A methionine on a helix of the target sits at the heart of this binding site, with aromatic side chains nearby and a strand whose backbone is open to hydrogen bonding. The target is a NIPSNAP domain-containing protein from Sordariomycetes, possibly a single domain of it, and the binder is a nanobody. However believable, the structures and binding effects described here are computed, not measured.

Target sequence: MKISFAFLFALPATLARQQPPTELRSYTLATVNATNQYVQIWKKHIESLKQFNITTRAVWTPEGNDKQVMALVQYAIGDDPADVGAAYMASEAFTNDMVGFNFSNFESVVSTVLDPTSFSPVL

Starting nanobody: EVQLLESGGGEVQPGGSLRLSCAASGFTLSKSNISWYRQAPGKQREWVSIILPQDFTLYAESVKGRFTISRDNAKNTLYLQMSSLRAEDTAVYYCARSTAFFSMEPGGTYDYWGQGTLVTVKP

The two are predicted to dock like this:
């Protein structure tokens, strides 16, 4: 029995991805107090992101910068990070996490979706 | 297929107003993180404004109080109302969809960009 060419042609490029995409998020806050608030919010984000099959791999505060939070998250294989990330931000879970936080405290947000190299350790 | 089409650019006198439009197709704009960017001749592209799924809005300091981002969900269209225009606002304006979480600076990742619309503020 030969393998059907139709089966091979049914695999879109996104399904050919062998490792789940990761995303590095870097947040600069207006004040140290807002930074501390946002660190506490990330405790909630770790749990709420799971509802969207988004795994938090790390949350950091960089040495030498007391107004920055960084997080590494990982999406599920086959999910589109743009669609899933936007669905999370539209959710009640995200809204509940952000209660009491003033969005104007975000001075800078940089988010980069990353594809692992072939030699990168598996997370 | 995702497409973004900007329009509404033109020439205007200092202090004048323009409204830019970004017509989106292939996705639901109200469930997405969408930004306006601009690029002046010989300069790097800079972030202007973003609207998030729950209508949270953020602005670059250089345009705060003068520009208003909004959307019309029935038309799947994003707007940038620009007022009190200055010579330094002369640029090609782009709308862009984030690939995952939003970015307020050029360092983020965007999967779809429009072709741009030129705004010229005469000296």

Residues are numbered sequentially along each chain, not by an antibody scheme. At the start, the binder's CDR2 lies against target helix residues M89, A90, T95 and F103. CDR3 follows the target strand from E107 to V113 and brings its own F101 and F102 against target M89. Every swap is made in the binder, on the current lead, meaning the best design so far.

The first variant, F101Y in CDR3, performs about level with the starting design in silico. Tyrosine keeps the phenylalanine's packing against target R25, Y27, M89 and V109, and its backbone gains a hydrogen bond to target E23, while binder A100 loses touch with target Y75. The site seems to accept the extra hydroxyl without rewarding it, and F101 stays.

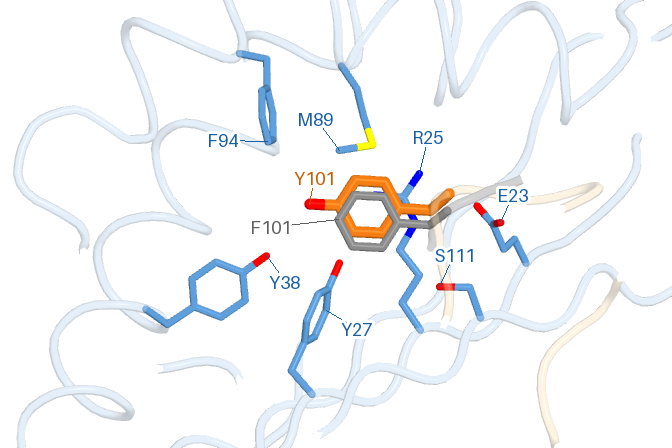
F101Y near target E23, R25, Y27 and M89, with the old side chain gray, the new one orange and target residues blue. These views use one predicted model apiece and draw its polar contacts as dashes; the text counts only contacts that most of the models share.

Together, S103G, E105K and T109R underperform the current lead by a wide margin in silico. All three original CDR3 residues hydrogen-bond to the target strand: S103 to S111, E105 to S108, and T109 to S111 and V113. The variant cannot be placed reliably on the target. Removing a hydroxyl, reversing a charge or adding bulk could each disturb this row of bonds.

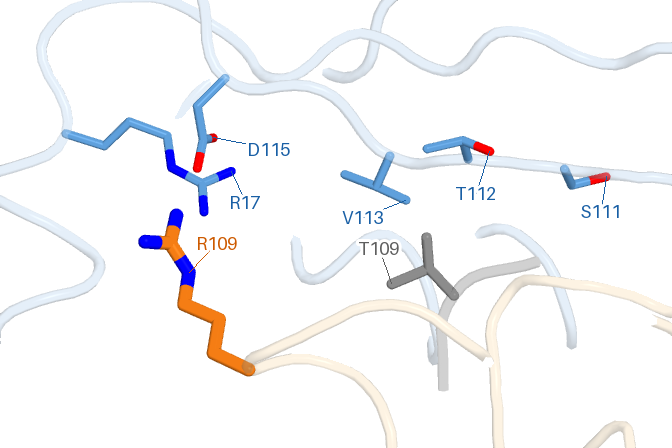
T109R overlaid on the earlier pose, beside target S111, T112 and V113.

R97Q with F101K underperforms heavily in silico. In the lead's CDR3, R97 only grazes target D80, A82 and D83, whereas F101 nestles among target R25, Y27, M89 and V109. No dependable pose emerges. A lysine among hydrophobic groups and next to an arginine is the likelier culprit, though the pair leaves that unproven.

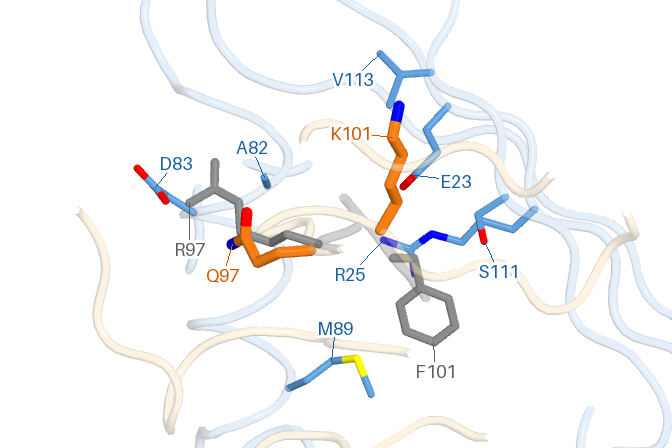
F101K and R97Q overlaid on the earlier pose, near target R25, D83 and M89.

On its own, E105L greatly underperforms in silico. The glutamate hydrogen-bonds to target S108 and rests on target V110. Leucine could in principle pack against a valine, but it has neither charge nor a polar tip, and the binding geometry becomes uncertain. Hydrophobic contact alone appears insufficient at this CDR3 position.

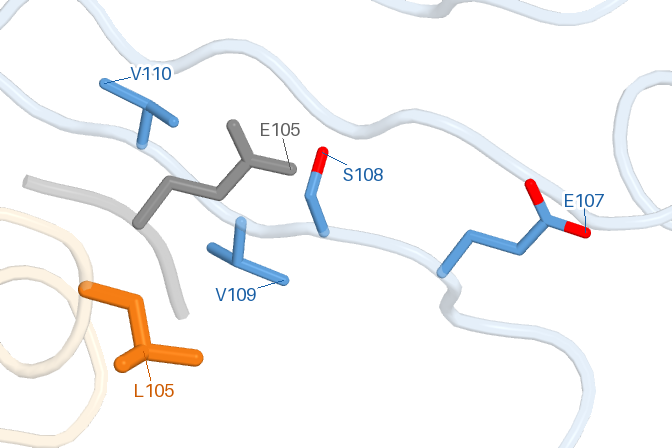
E105L beside target E107, S108, V109 and V110.

The CDR3 swap T99D also underperforms severely in silico. Threonine makes only glancing contact with target A82 and V113, so lost contacts hardly explain the result, and the aspartate's placement is unresolved. One possibility is that its negative charge sits poorly near target D80 and D83.

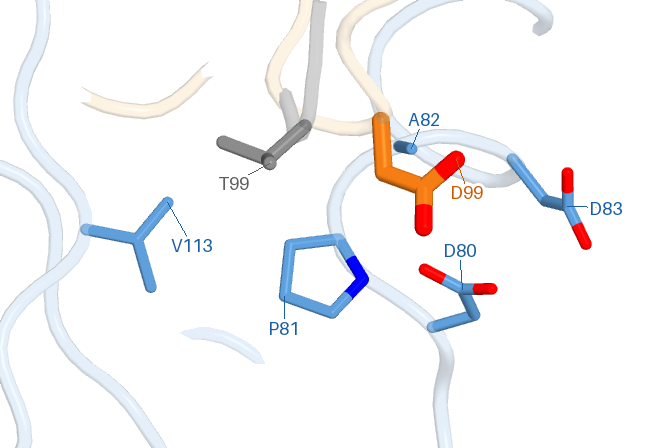
T99D overlaid on the earlier pose, near target D80, A82, D83 and V113.

A variant combining Q54G, S103N and M104L underperforms in silico, though less drastically. In CDR2, Q54 hydrogen-bonds to target T95 and the backbone of target M89. In CDR3, S103 bonds to target S111, while M104 lies along target F106 to V109 and pairs its backbone with that valine's. Glycine cannot reproduce glutamine's side-chain bonds, but with three swaps and no trustworthy pose, the cause stays open.

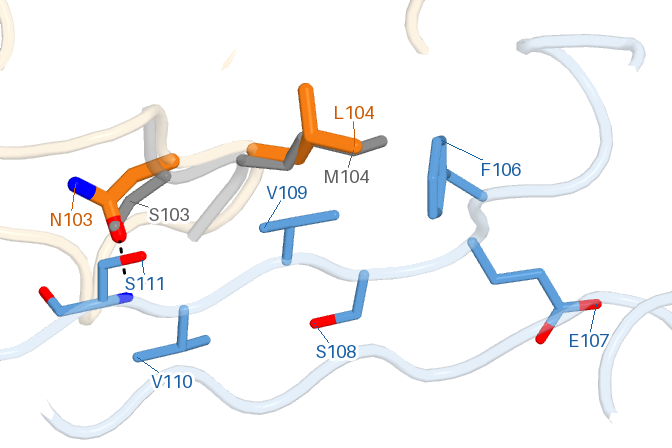
M104L and S103N along the target stretch from F106 to S111.

Pairing A100R with E105M gives a design that underperforms sharply in silico. The small A100 fits against target Y75 and P81, where arginine may lack room. Methionine at 105, like leucine before it, removes the acidic group that reaches target S108. Either CDR3 change could explain why the model finds no settled arrangement.

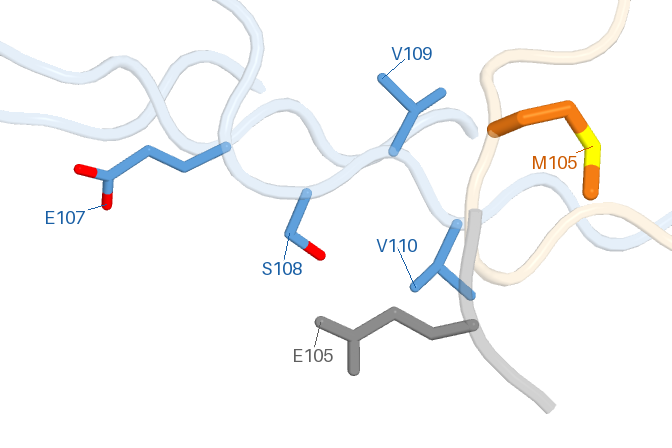
E105M overlaid on the earlier pose, beside target S108 and V110.

F102T, a single CDR3 swap, underperforms by a large margin in silico. The phenylalanine ring spans target M89 and V109, linking helix and strand, while its backbone hydrogen-bonds to target S111. The new contacts cannot be read with confidence, but a short, polar threonine probably cannot fill that hydrophobic space.

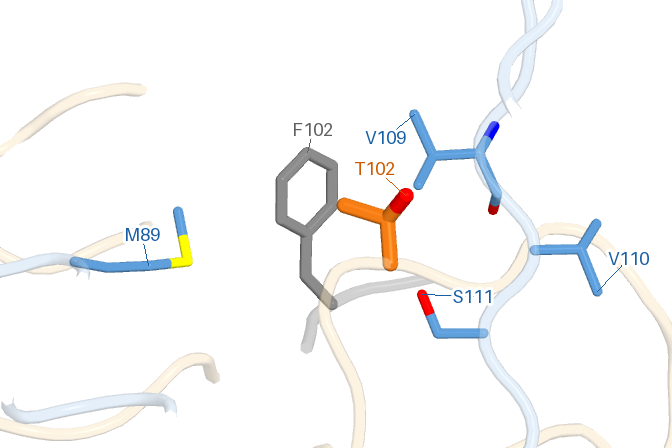
F102T overlaid on the earlier pose, near target M89, V109 and S111.

With S103Y, the nanobody strongly underperforms the current lead in silico. Serine holds its hydroxyl close to the CDR3 main chain, where it bonds to the backbone of target S111. Tyrosine carries its hydroxyl at the far end of a rigid ring, and the variant has no reliable fit. The same functional group at the wrong reach is probably no substitute.

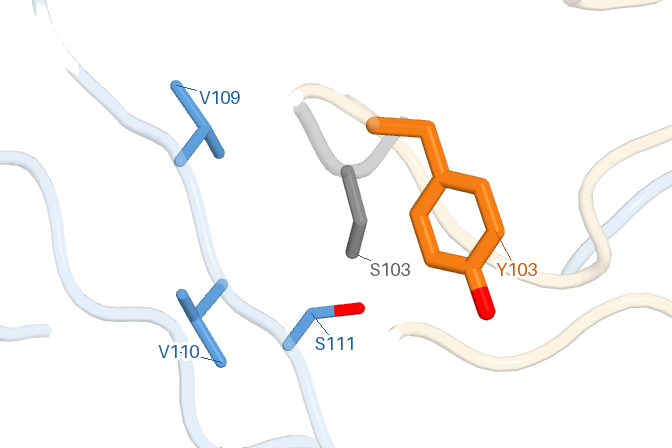
S103Y beside target V109, V110 and S111.

N33F in CDR1, joined by R97L and M104L in CDR3, underperforms badly in silico. N33 merely brushes target M89 and R97 is similarly peripheral, but M104 lies closely along the target strand. The complex is too uncertain to interpret. Both variants containing M104L lose ground, hinting that branched leucine fits less well than flexible methionine, although neither isolates it.

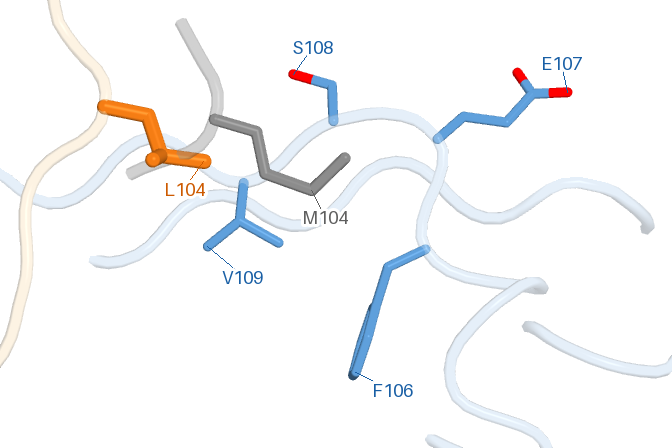
M104L overlaid on the earlier pose, against target F106, E107, S108 and V109.

F102Y adds just a hydroxyl and underperforms dramatically in silico. The original ring packs on target M89 and V109, and no convincing pose survives the swap. That hydrophobic spot may offer the hydroxyl neither room nor a partner. Compare binder position 101, where the same change is neutral: adjacent phenylalanines can have very different tolerances.

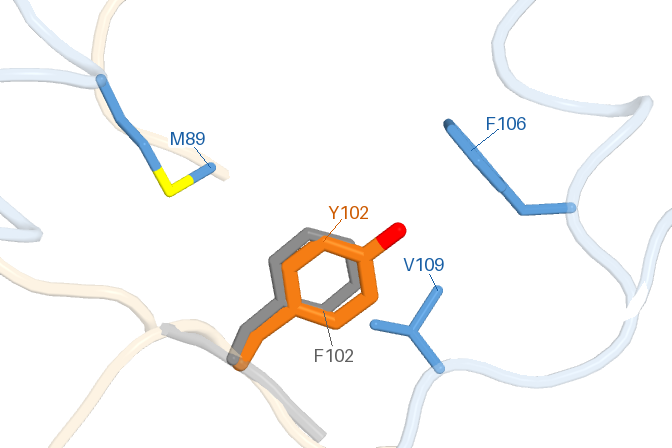
F102Y among target M89, F106 and V109.

In silico, the CDR3 trio S98D, F102M and S103I vastly underperforms the current lead. S98 scarcely reaches target A82, but the other swaps remove the ring on target M89 and V109 and the hydroxyl bonded to target S111. Where the new side chains settle is unclear. The loss fits the sensitivity that single swaps show at 102 and 103.

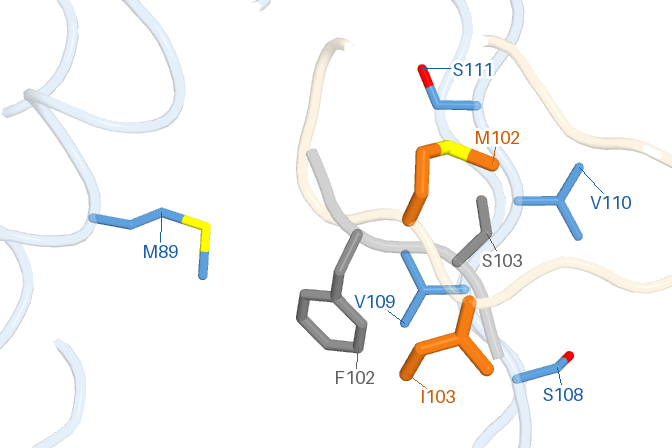
F102M and S103I near target M89, V109 and S111.

Q54K with F56Y, both in CDR2, outperforms the current lead in silico. Lysine gives up glutamine's bond to the backbone of target M89, keeps a hydrogen bond to target T95, packs on target A90 and forms a salt bridge with target E92. Y56 rests on target F103 as the phenylalanine did. CDR3 adjusts too: A100 trades target Y75 for S111, F101 loses target V109, and G107 loses its bond to target T112. The new charge pair is a plausible source of the gain, though the swaps are not tested separately. Both are carried forward.

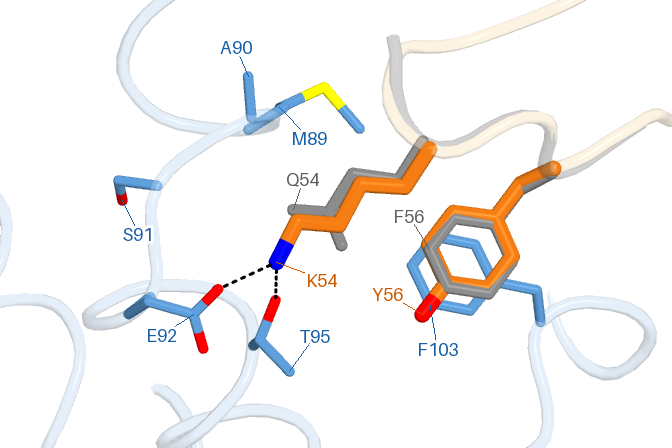
Q54K and F56Y with target A90, E92, T95 and F103.

Against this new lead, K54M plus S98M underperforms steeply in silico. Methionine is about as long as lysine but cannot make its salt bridge to target E92 or replace its bond to target T95. At 98, a larger side chain enters a spot that only skims target A82. With no firm pose, lost polar contacts and crowding both remain possible.

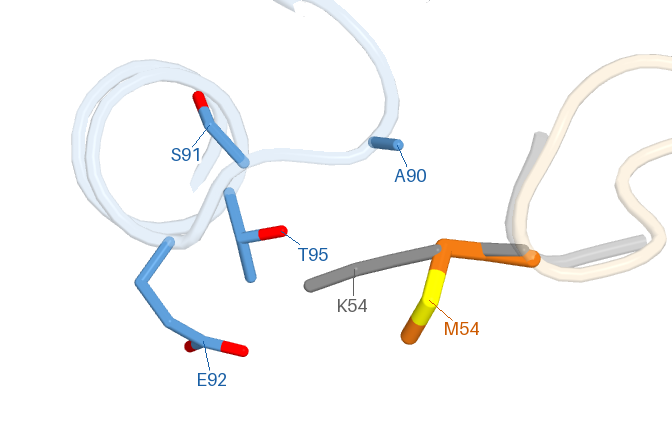
K54M overlaid on the earlier pose, near target A90, E92 and T95.

F101M and G108K together underperform by a long way in silico. In the current lead, F101 packs on target R25 and M89 and bonds through its backbone to target E23, while G108 hardly meets target S111. The variant's placement is doubtful. Methionine may be a poor stand-in for a flat ring, or CDR3 may need the flexibility of glycine.

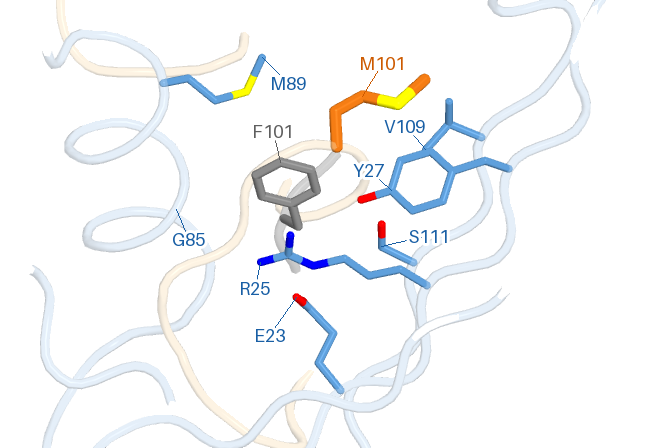
F101M overlaid on the earlier pose, among target E23, R25, Y27 and M89.

The combination of S32Y, A100G and E105D outperforms the current lead in silico. In CDR1, serine only grazes target A86, whereas tyrosine packs on it and hydrogen-bonds to target D83. G100 exchanges alanine's packing on target S111 for a backbone-to-backbone bond with target P81, perhaps because glycine lets the loop draw closer. D105 keeps the contact with target V110 but drops the bond to target S108, suggesting that acidic character matters more there than that particular bond.

Elsewhere, binder T99 gains packing on target A82 and binder F102 on target F106, while K54 loses its bond to target T95. No one swap can claim the improvement, and all three join the lead.

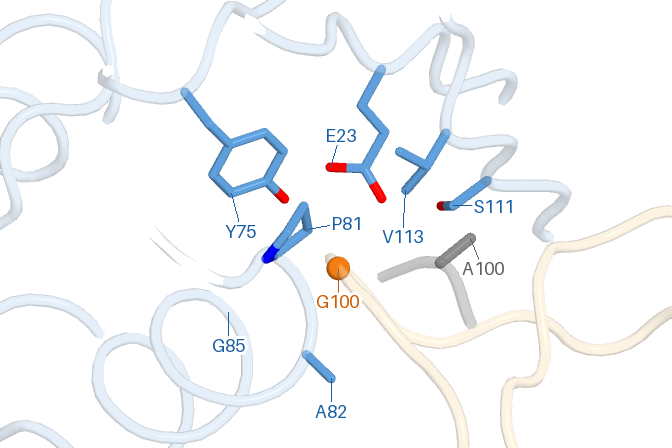
A100G near target Y75, P81, A82 and S111.

Three CDR1 swaps, K31R, Y32T and N33Y, greatly underperform that lead in silico. R31, like the lysine, is barely within reach of target A86. T32 makes no lasting contact, giving up the tyrosine's hold on target D83 and A86. Y33 gains packing on target M89 and binder S103 a bond to the backbone of target V109, but binder F102 leaves target F106. Losing Y32 may outweigh the gains, or a large ring at 33 may disturb its neighbours.

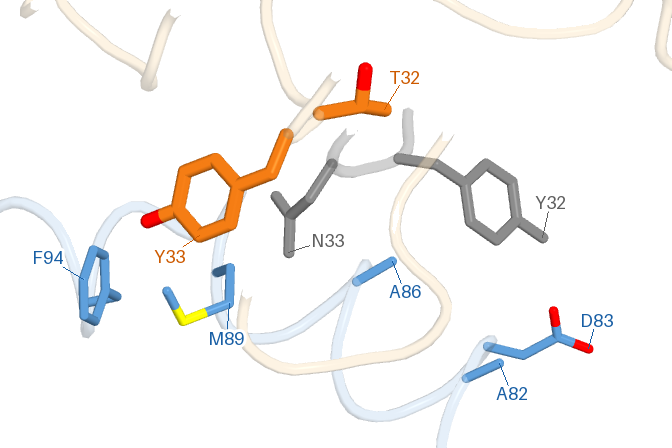
Y32T and N33Y beside target D83, A86 and M89.

N33P alone outperforms the current lead by a wide margin in silico and is kept. Where asparagine only brushes target M89, proline packs against it. Its compact, nonpolar ring suits a methionine and may also steady the CDR1 backbone. Since tyrosine reaches the same methionine in a much poorer variant, the benefit may depend on shape as well as contact.

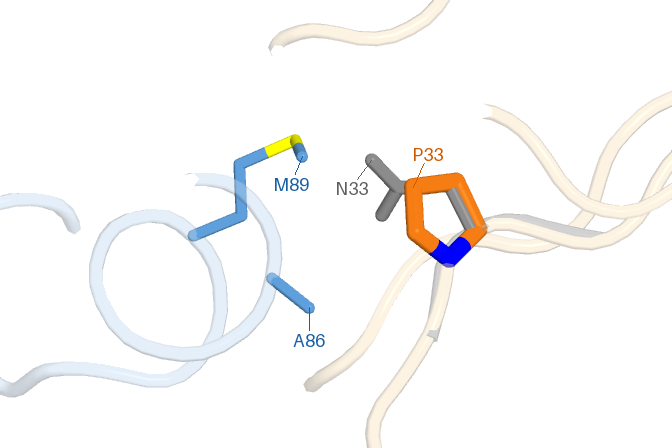
N33P beside target A86 and M89.

The best design overall therefore carries S32Y, N33P, Q54K, F56Y, A100G and E105D. It far outperforms the starting nanobody in silico, and its interface is predicted with confidence.

Final sequence: EVQLLESGGGEVQPGGSLRLSCAASGFTLSKYPISWYRQAPGKQREWVSIILPKDYTLYAESVKGRFTISRDNAKNTLYLQMSSLRAEDTAVYYCARSTGFFSMDPGGTYDYWGQGTLVTVKP

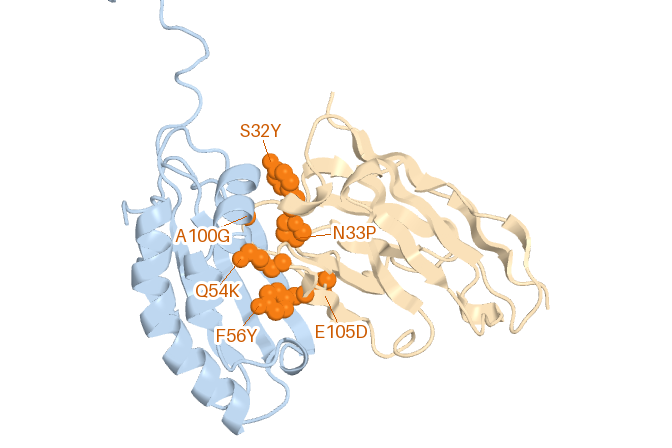
The whole final complex, with the target pale blue, the binder pale orange and side chains that differ from the start as orange spheres.

The predictions favor a binder that surrounds target M89 with nonpolar rings, here P33, P53, F101 and F102. Position 102 is strict, doing well only with phenylalanine among the residues tried, while 101 accepts phenylalanine or tyrosine. Along the target strand, they favor a small hydroxyl at binder position 103 and an acidic residue at 105, with M104 and T109 retained to pair backbones with target V109 and S111.

Around this core, proline at 33 has the clearest support for improving predicted binding. Tyrosine at 32 facing target D83, lysine at 54 facing target E92, an aromatic ring at 56 on target F103, and glycine at 100 beside target P81 are favored too, though only as parts of combinations. The changes to avoid, by the same predictions, are a smaller or more polar residue at 102, bulk at 103, aspartate at 99, loss of the acid at 105 and, less certainly, loss of the ring at 101.